Interviewer: What is the target?

Designer: A DUF3703 domain-containing protein from Rhodoferax sp., possibly just one domain of it. The site combines a largely hydrophobic helical surface with neighbouring loops.

Interviewer: The target sequence is: MTDADRRHIVAWLLKRIDATDGAPQTRWRHLQAAHIAGQPLLAVHATVHLHMLRQAWRDRDPREVAGQLLRLALVPLGHATGRLPIGNSGRSDVSAFSAMAVRPDLAMLLSQAARQAAWPATRQQRGP

The starting 63-residue minibinder is: MPPFTPETLARLFLAFAARDLTEFFFPGSTEAEIREKARRDPVLGFVYRFRKGVERLERLLAA

Structure prediction before any mutation:
Amino acid sequence: MTDADRRHIVAWLLKRIDATDGAPQTRWRHLQAAHIAGQPLLAVHATVHLHMLRQAWRDRDPREVAGQLLRLALVPLGHATGRLPIGNSGRSDVSAFSAMAVRPDLAMLLSQAARQAAWPATRQQRGP
Amino acid sequence: MPPFTPETLARLFLAFAARDLTEFFFPGSTEAEIREKARRDPVLGFVYRFRKGVERLERLLAA
């Protein structure tokens, strides 16, 4: 997965959140998928956490708000040291430094985002 | 549900910081290993004492 693919996937996921008034569960699924895809890219990683903070504030969830503030503070440390655990959801209920298996529903959403955000025009240009 | 106040946010932030800095500075370590490393290094000593202080605060607030 290229850096450009990751940016496209995250942009698609975040745009769907902004375009809908969907249930908080649906918004959090999109945010968690965006964190998994965007974590290796510093600017994208921080942007996803800003969106998570906004959602936590909308939810009036002080636990998640505090966790997202901490996560934002830890982004530079993770990138400077290479401690970017694969599959981490970005939520406050897990350590910023814990690797995780990707839930099947998040994996399916990531596959959908990859198909929708990056591939329709470029698939035709990928010749033999 | 905790009240949405600056005091509650600060407490939760400290609890998350204690958890994540411990994992960062003491990855894969047992409690005995953490105590030993904390004795030998002033920075690790601070992180250890910070975690213990947060744990004490959490116990007092749960009572």
């Amino acid at each position: 997965m290229t850096d450009a693919d990751r940016r496209h996937i995250v942009a698609w996921l975040l745009k769907r959140i902004d375009a809908t008034d969907g249930a908080p569960q649906t918004r959090w699924r999109h945010l968690q998928a965006a964190h998994i895809a965007g974590q290796p890219l510093l600017a994208v990683h921080a942007t996803v956490h800003l969106h998570m903070l906004r959602q936590a504030w909308r939810d009036r969830d002080p636990r998640e708000v505090a966790g997202q503030l901490l996560r934002l503070a830890l982004v530079p440390l993770g990138h400077a040291t290479g401690r970017l655990p694969i599959g981490n959801s970005g939520r406050s209920d897990v350590s910023a430094f814990s690797a995780m298996a990707v839930r099947p529903d998040l994996a399916m959403l990531l596959s959908q985002a990859a198909r929708q955000a990056a591939w329709p025009a470029t698939r035709q240009q990928r010749g033999p | 549900m905790p009240p949405f106040t600056p005091e509650t946010l600060a407490r939760l932030f400290l609890a998350f910081a204690a958890r994540d800095l411990t994992e960062f500075f003491f990855p894969g370590s047992t409690e005995a290993e953490i105590r030993e490393k904390a004795r030998r290094d002033p920075v690790l000593g601070f992180v250890y004492r910070f975690r213990k202080g947060v744990e004490r605060l959490e116990r007092l607030l749960a009572a």

How do they meet?

Designer: The binder's opening loop and first helix lie along the target from Trp57 to Arg83, and against its loop from Ser92 to Phe97. All structures and outcomes here are computed, with no experiment behind them. Each step is compared with the reference, the best design so far.

Interviewer: What does F24Y do?

Designer: Predicted affinity decreases sharply. Binder Phe24, on the first helix, nestles against the target's Leu77, Thr81, Arg83 and Phe97. Tyrosine keeps the backbone hydrogen bond to Arg83 but loses Thr81, suggesting that its hydroxyl fits poorly here.

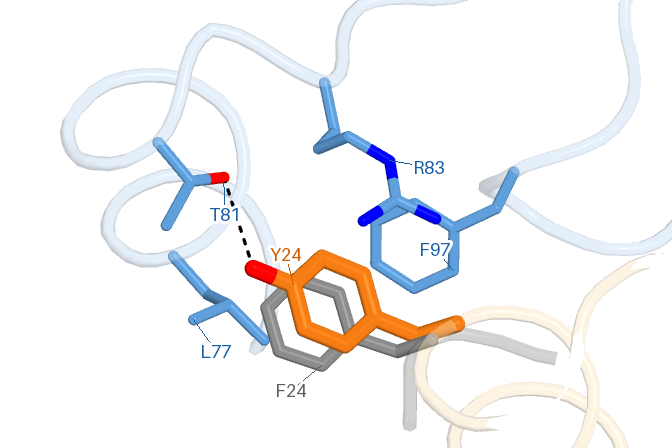
F24Y beside target Leu77, Thr81, Arg83 and Phe97, with the old side chain gray, the new one orange and target residues blue. Dashes in these pictures mark polar contacts in a single prediction; the text counts only contacts that most of the models share.

Interviewer: And L9I+R19H?

Designer: The pair is expected to reduce affinity. Binder Ile9 keeps leucine's contacts with target Pro62 and Val65 and adds Ala66. Further along the helix, histidine loses the hydrogen bonds from binder Arg19 to the target backbone at Ser92 and Val94. That loss is the likelier cause, though neither substitution is isolated.

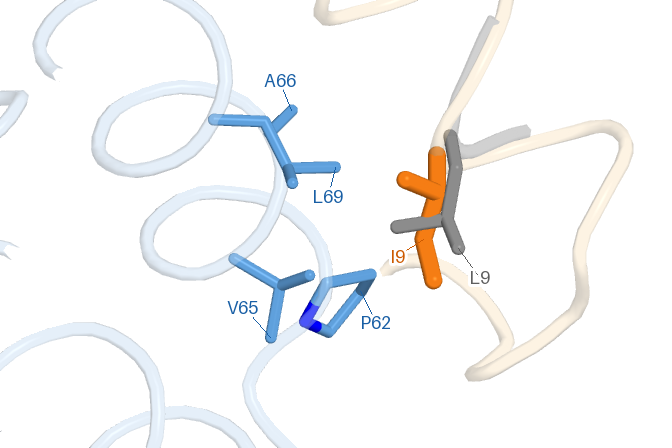
L9I beside target Pro62, Val65, Ala66 and Leu69.

Interviewer: How about L21K+E23D?

Designer: It is predicted to be severely damaging, with no reliable binding arrangement. In the reference, binder Leu21 grazes target Leu74 and binder Glu23 rests on target Phe97. Adding charge near a hydrophobic patch or shortening the acidic side chain could each be responsible.

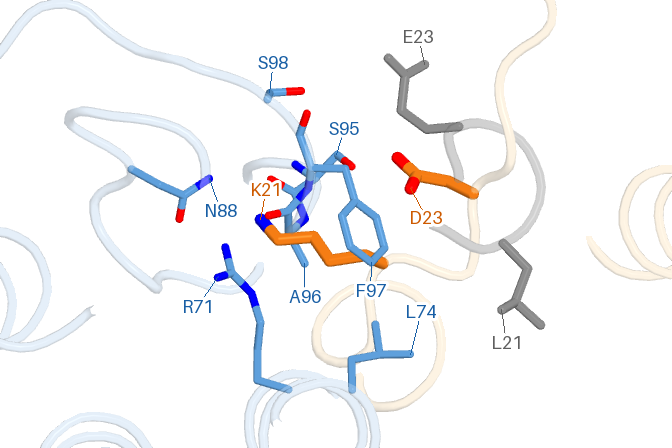
L21K+E23D overlaid on the reference pose, near target Leu74 and Phe97.

Interviewer: What about P2Y, in the opening loop?

Designer: Predicted affinity is essentially unchanged, so the reference stays. Proline only brushes target Pro62, and tyrosine only brushes Pro62 and Arg63, probably too lightly to matter.

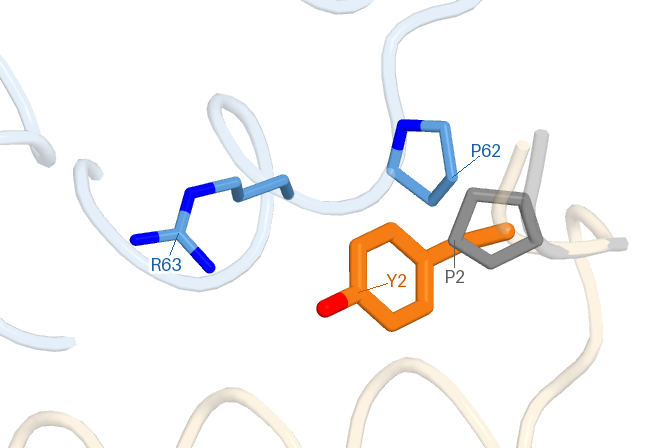
P2Y near target Pro62 and Arg63.

Interviewer: And L12F, on the first helix?

Designer: Predicted affinity increases, making this the new reference. Phenylalanine meets target Pro62 and Arg63 as leucine does, but its broad ring may cover them better. Binder Thr8 also gains contact with Pro62, while binder Phe16 loses target Leu70.

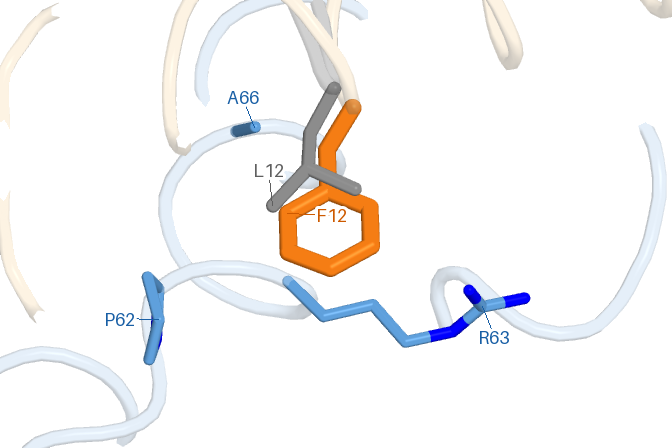
L12F beside target Pro62, Arg63 and Ala66.

Interviewer: What comes of A17G+F24Y?

Designer: It is expected to reduce affinity greatly, and the binder's placement becomes uncertain. Binder Ala17 lies at the fringe of target Leu70, and glycine may loosen the helix. But F24Y alone is already predicted to be very damaging, so glycine's share is unknown.

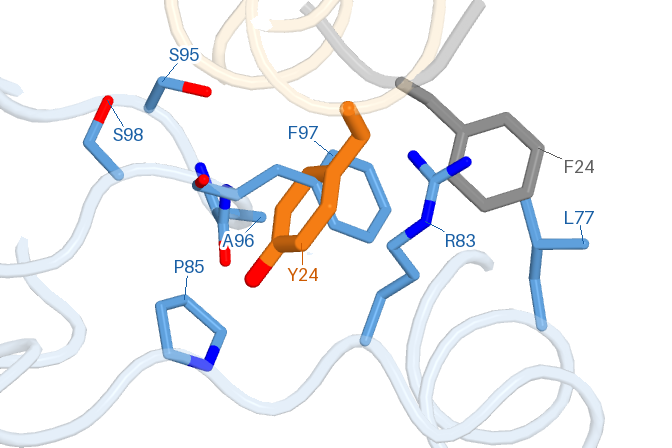
F24Y overlaid on the reference pose, near target Leu77, Arg83 and Phe97.

Interviewer: And R19K+P27G?

Designer: Predicted affinity decreases steeply. Lysine keeps the positive charge but has no lasting target contact, suggesting that arginine's branched, hydrogen-bonding tip is what holds the Ser92 and Val94 backbone. Replacing binder Pro27 also removes a faint contact with target Arg83 and may slacken that binder loop.

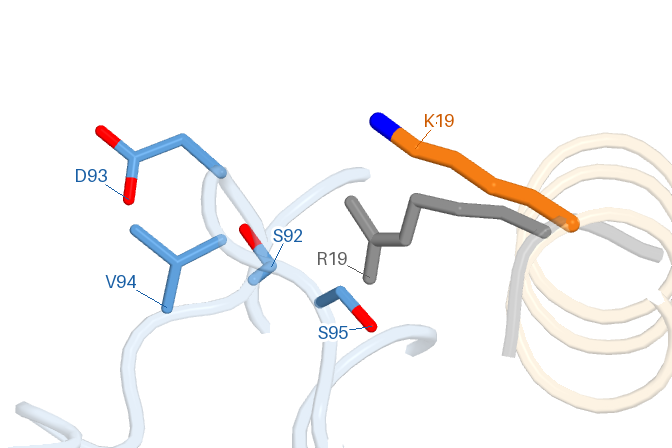
R19K beside target Ser92, Asp93, Val94 and Ser95.

Interviewer: What does F16Y do?

Designer: It is predicted to be tolerated, without displacing the reference. Either ring at this first-helix position lies against target Arg63, Ala66, Gly67 and Ser92. The hydroxyl apparently has room but gains no hydrogen bond.

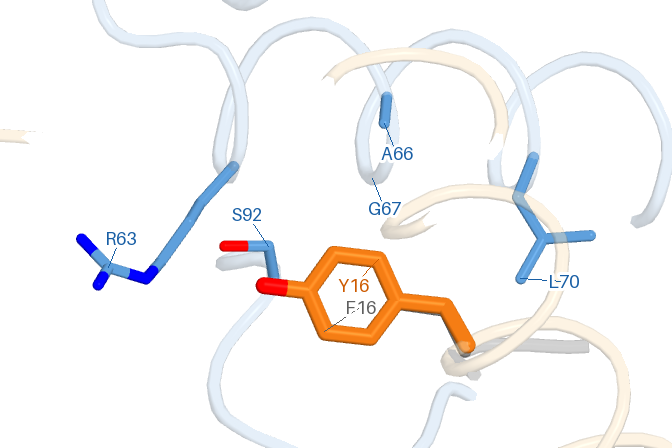
F16Y beside target Arg63, Ala66, Gly67 and Ser92.

Interviewer: And L9M?

Designer: This substitution is expected to reduce affinity. Methionine keeps target Pro62 and Val65 and adds Ala66, so the contacts don't explain the decline. Its more flexible chain may cost more to hold still.

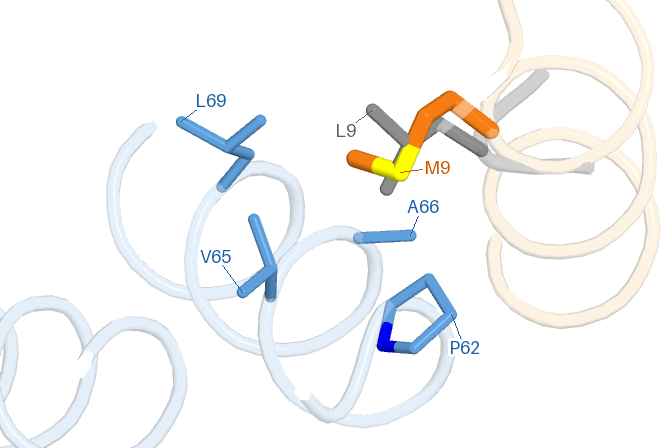
L9M beside target Pro62, Val65, Ala66 and Leu69.

Interviewer: How does P3D+F16W fare?

Designer: It is predicted to be heavily damaging. Binder position 3, in the opening loop, skims target Pro62 either way. Tryptophan retains phenylalanine's partners and even hydrogen-bonds to the target's Arg63 backbone. Ring bulk or lost proline rigidity could be at fault, but the contacts show no clear cause.

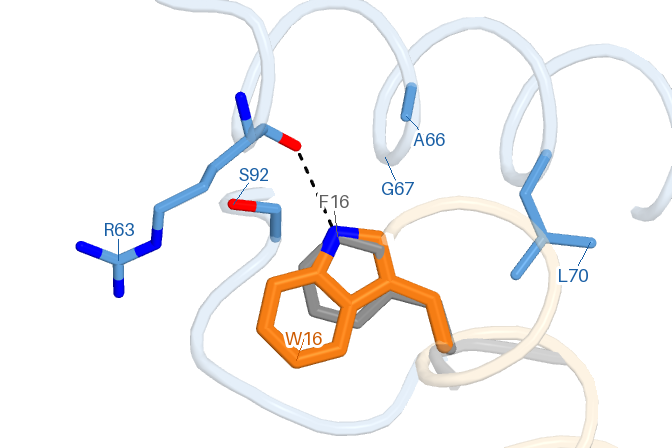
F16W beside target Arg63, Ala66, Gly67 and Ser92.

Interviewer: And F12V+F16R?

Designer: Predicted affinity decreases by a wide margin. Binder Val12 trades target Pro62 for Ala66. Binder Arg16 leaves target Arg63, Ala66 and Gly67, instead hydrogen-bonding to Ser92 and touching Asp93. The new polar contacts seemingly cannot replace both rings on the target helix.

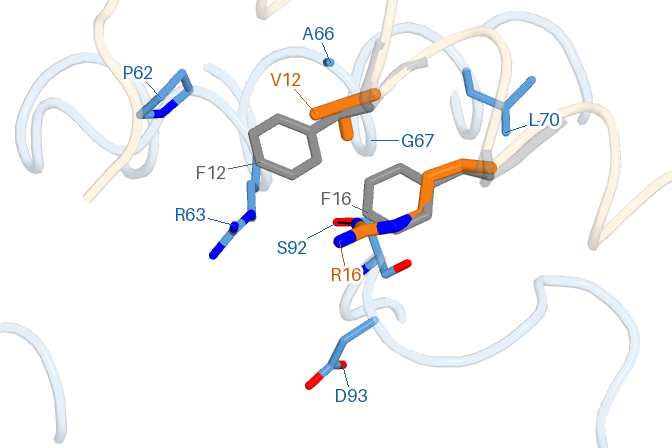
F12V+F16R near target Pro62, Arg63, Ala66, Ser92 and Asp93.

Interviewer: What about L9I+A15R?

Designer: This step is expected to enhance affinity and becomes the reference. Binder Ile9 again adds target Ala66 to Pro62 and Val65, though methionine shows that reaching Ala66 is not enough. Binder Ala15 has no stable target contact, and Arg15 sits near the like-charged target Arg63, which hardly explains a gain. Neither substitution can take sole credit.

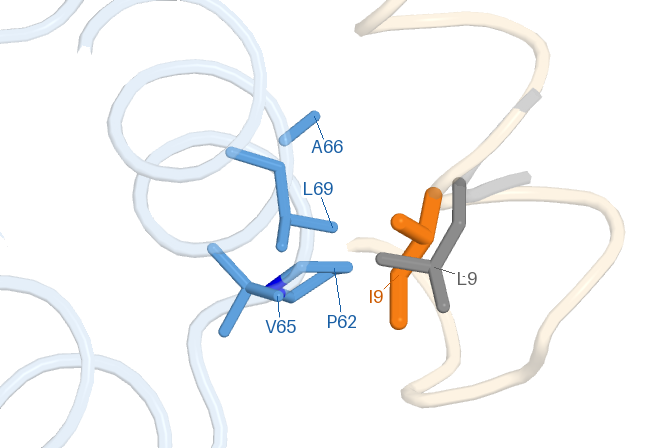
L9I beside target Pro62, Val65, Ala66 and Leu69.

Interviewer: And F13K+F16L?

Designer: Predicted affinity decreases drastically, and no dependable complex emerges. Binder Phe13 covers target Leu69 and Leu70, a greasy patch likely to disfavor lysine's charge. Leucine at binder position 16 also removes the ring over target Ala66 and Gly67, so either may contribute.

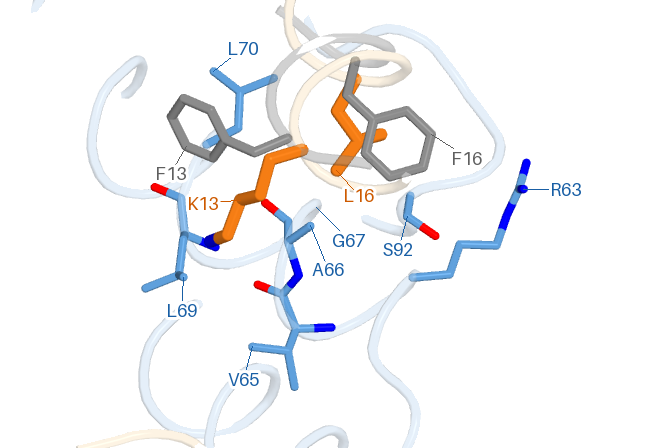
F13K+F16L overlaid on the reference pose, near target Ala66, Gly67, Leu69 and Leu70.

Interviewer: What does F24L do?

Designer: It is predicted to be damaging. Leucine keeps target Leu77, Arg83 and Phe97 and the backbone hydrogen bond but, like tyrosine, loses Thr81. Phenylalanine's shape seems to matter beyond its hydrophobicity.

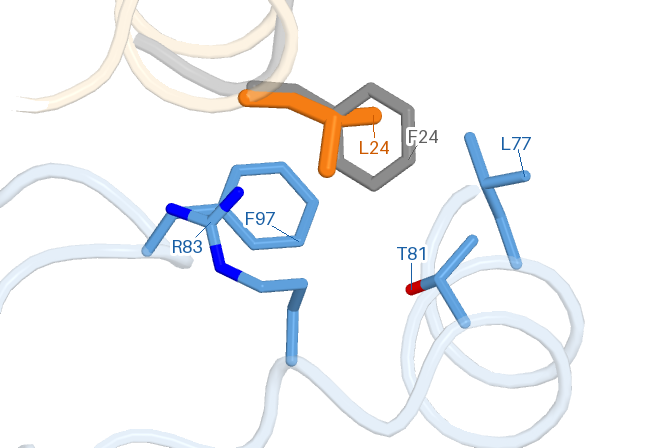
F24L beside target Leu77, Thr81, Arg83 and Phe97.

Interviewer: And F16Y+L44K?

Designer: The combination is predicted to be advantageous and becomes the reference. Binder Tyr16 keeps phenylalanine's partners, while binder Pro2 gains target Arg63 and binder Phe12 loses target Pro62. Position 44, on the binder's third helix, makes no persistent target contact before or after. Since F16Y alone is neutral in an earlier reference, Lys44 may help indirectly, but the contacts leave that open.

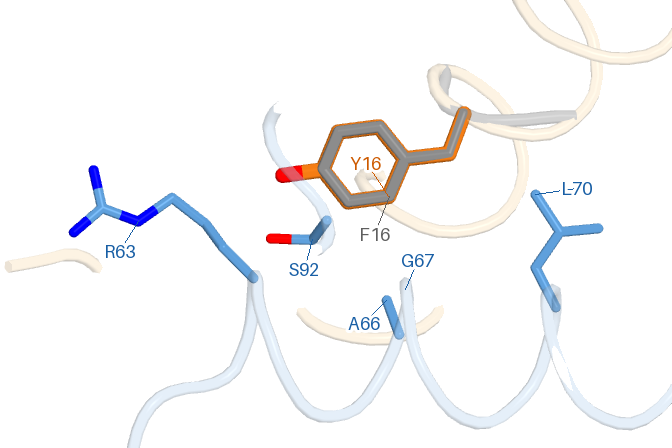
F16Y beside target Arg63, Ala66, Gly67 and Ser92.

Interviewer: How about F4L+T8I?

Designer: Predicted affinity holds about level, so neither substitution is kept. In the binder's opening loop, Leu4 retains target Trp57, Arg60 and Pro62 but loses Asp61 and Val65. Binder Ile8 touches Pro62 as threonine does. This end may be forgiving, or the effects may cancel.

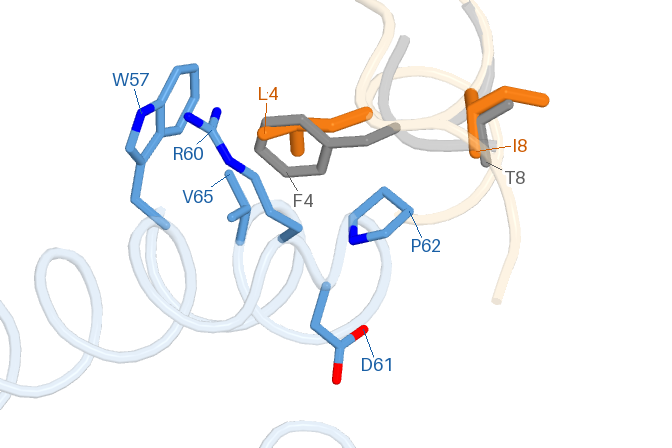
F4L+T8I near target Trp57, Arg60, Asp61, Pro62 and Val65.

Interviewer: Which design is best overall?

Designer: The one carrying L9I+L12F+A15R+F16Y+L44K, with a confidently modelled interface and much higher predicted affinity than the start. Its sequence is: MPPFTPETIARFFLRYAARDLTEFFFPGSTEAEIREKARRDPVKGFVYRFRKGVERLERLLAA

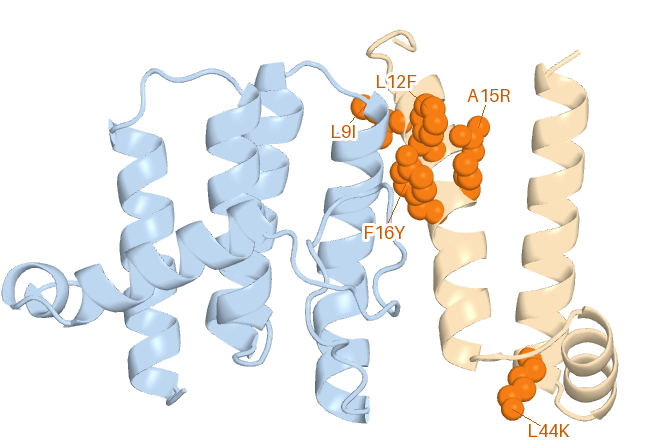
The final complex, with the target pale blue, the binder pale orange and side chains that differ from the start as orange spheres.

Interviewer: What does this target want from a binder?

Designer: The predictions favor a helix with a hydrophobic, aromatic face. Binder Phe4 and Ile9 cover target Pro62 and Val65, Phe12 lies on Arg63, and Phe13 covers Leu69 and Leu70. Position 16 suits phenylalanine or tyrosine over target Ala66 and Gly67, while position 24 prefers phenylalanine against Leu77, Thr81 and Phe97.

The target loop appears to want precise polar partners: binder Arg19 for the Ser92 and Val94 backbone, and binder Asp20, never varied, for Ser95 and the Ala96 backbone.

The predictions disfavor methionine at binder position 9 and tyrosine or leucine at 24. Less certainly, because the evidence comes from paired substitutions, they argue against replacing Arg19, putting charge at 13, 16 or 21, or using tryptophan or leucine at 16.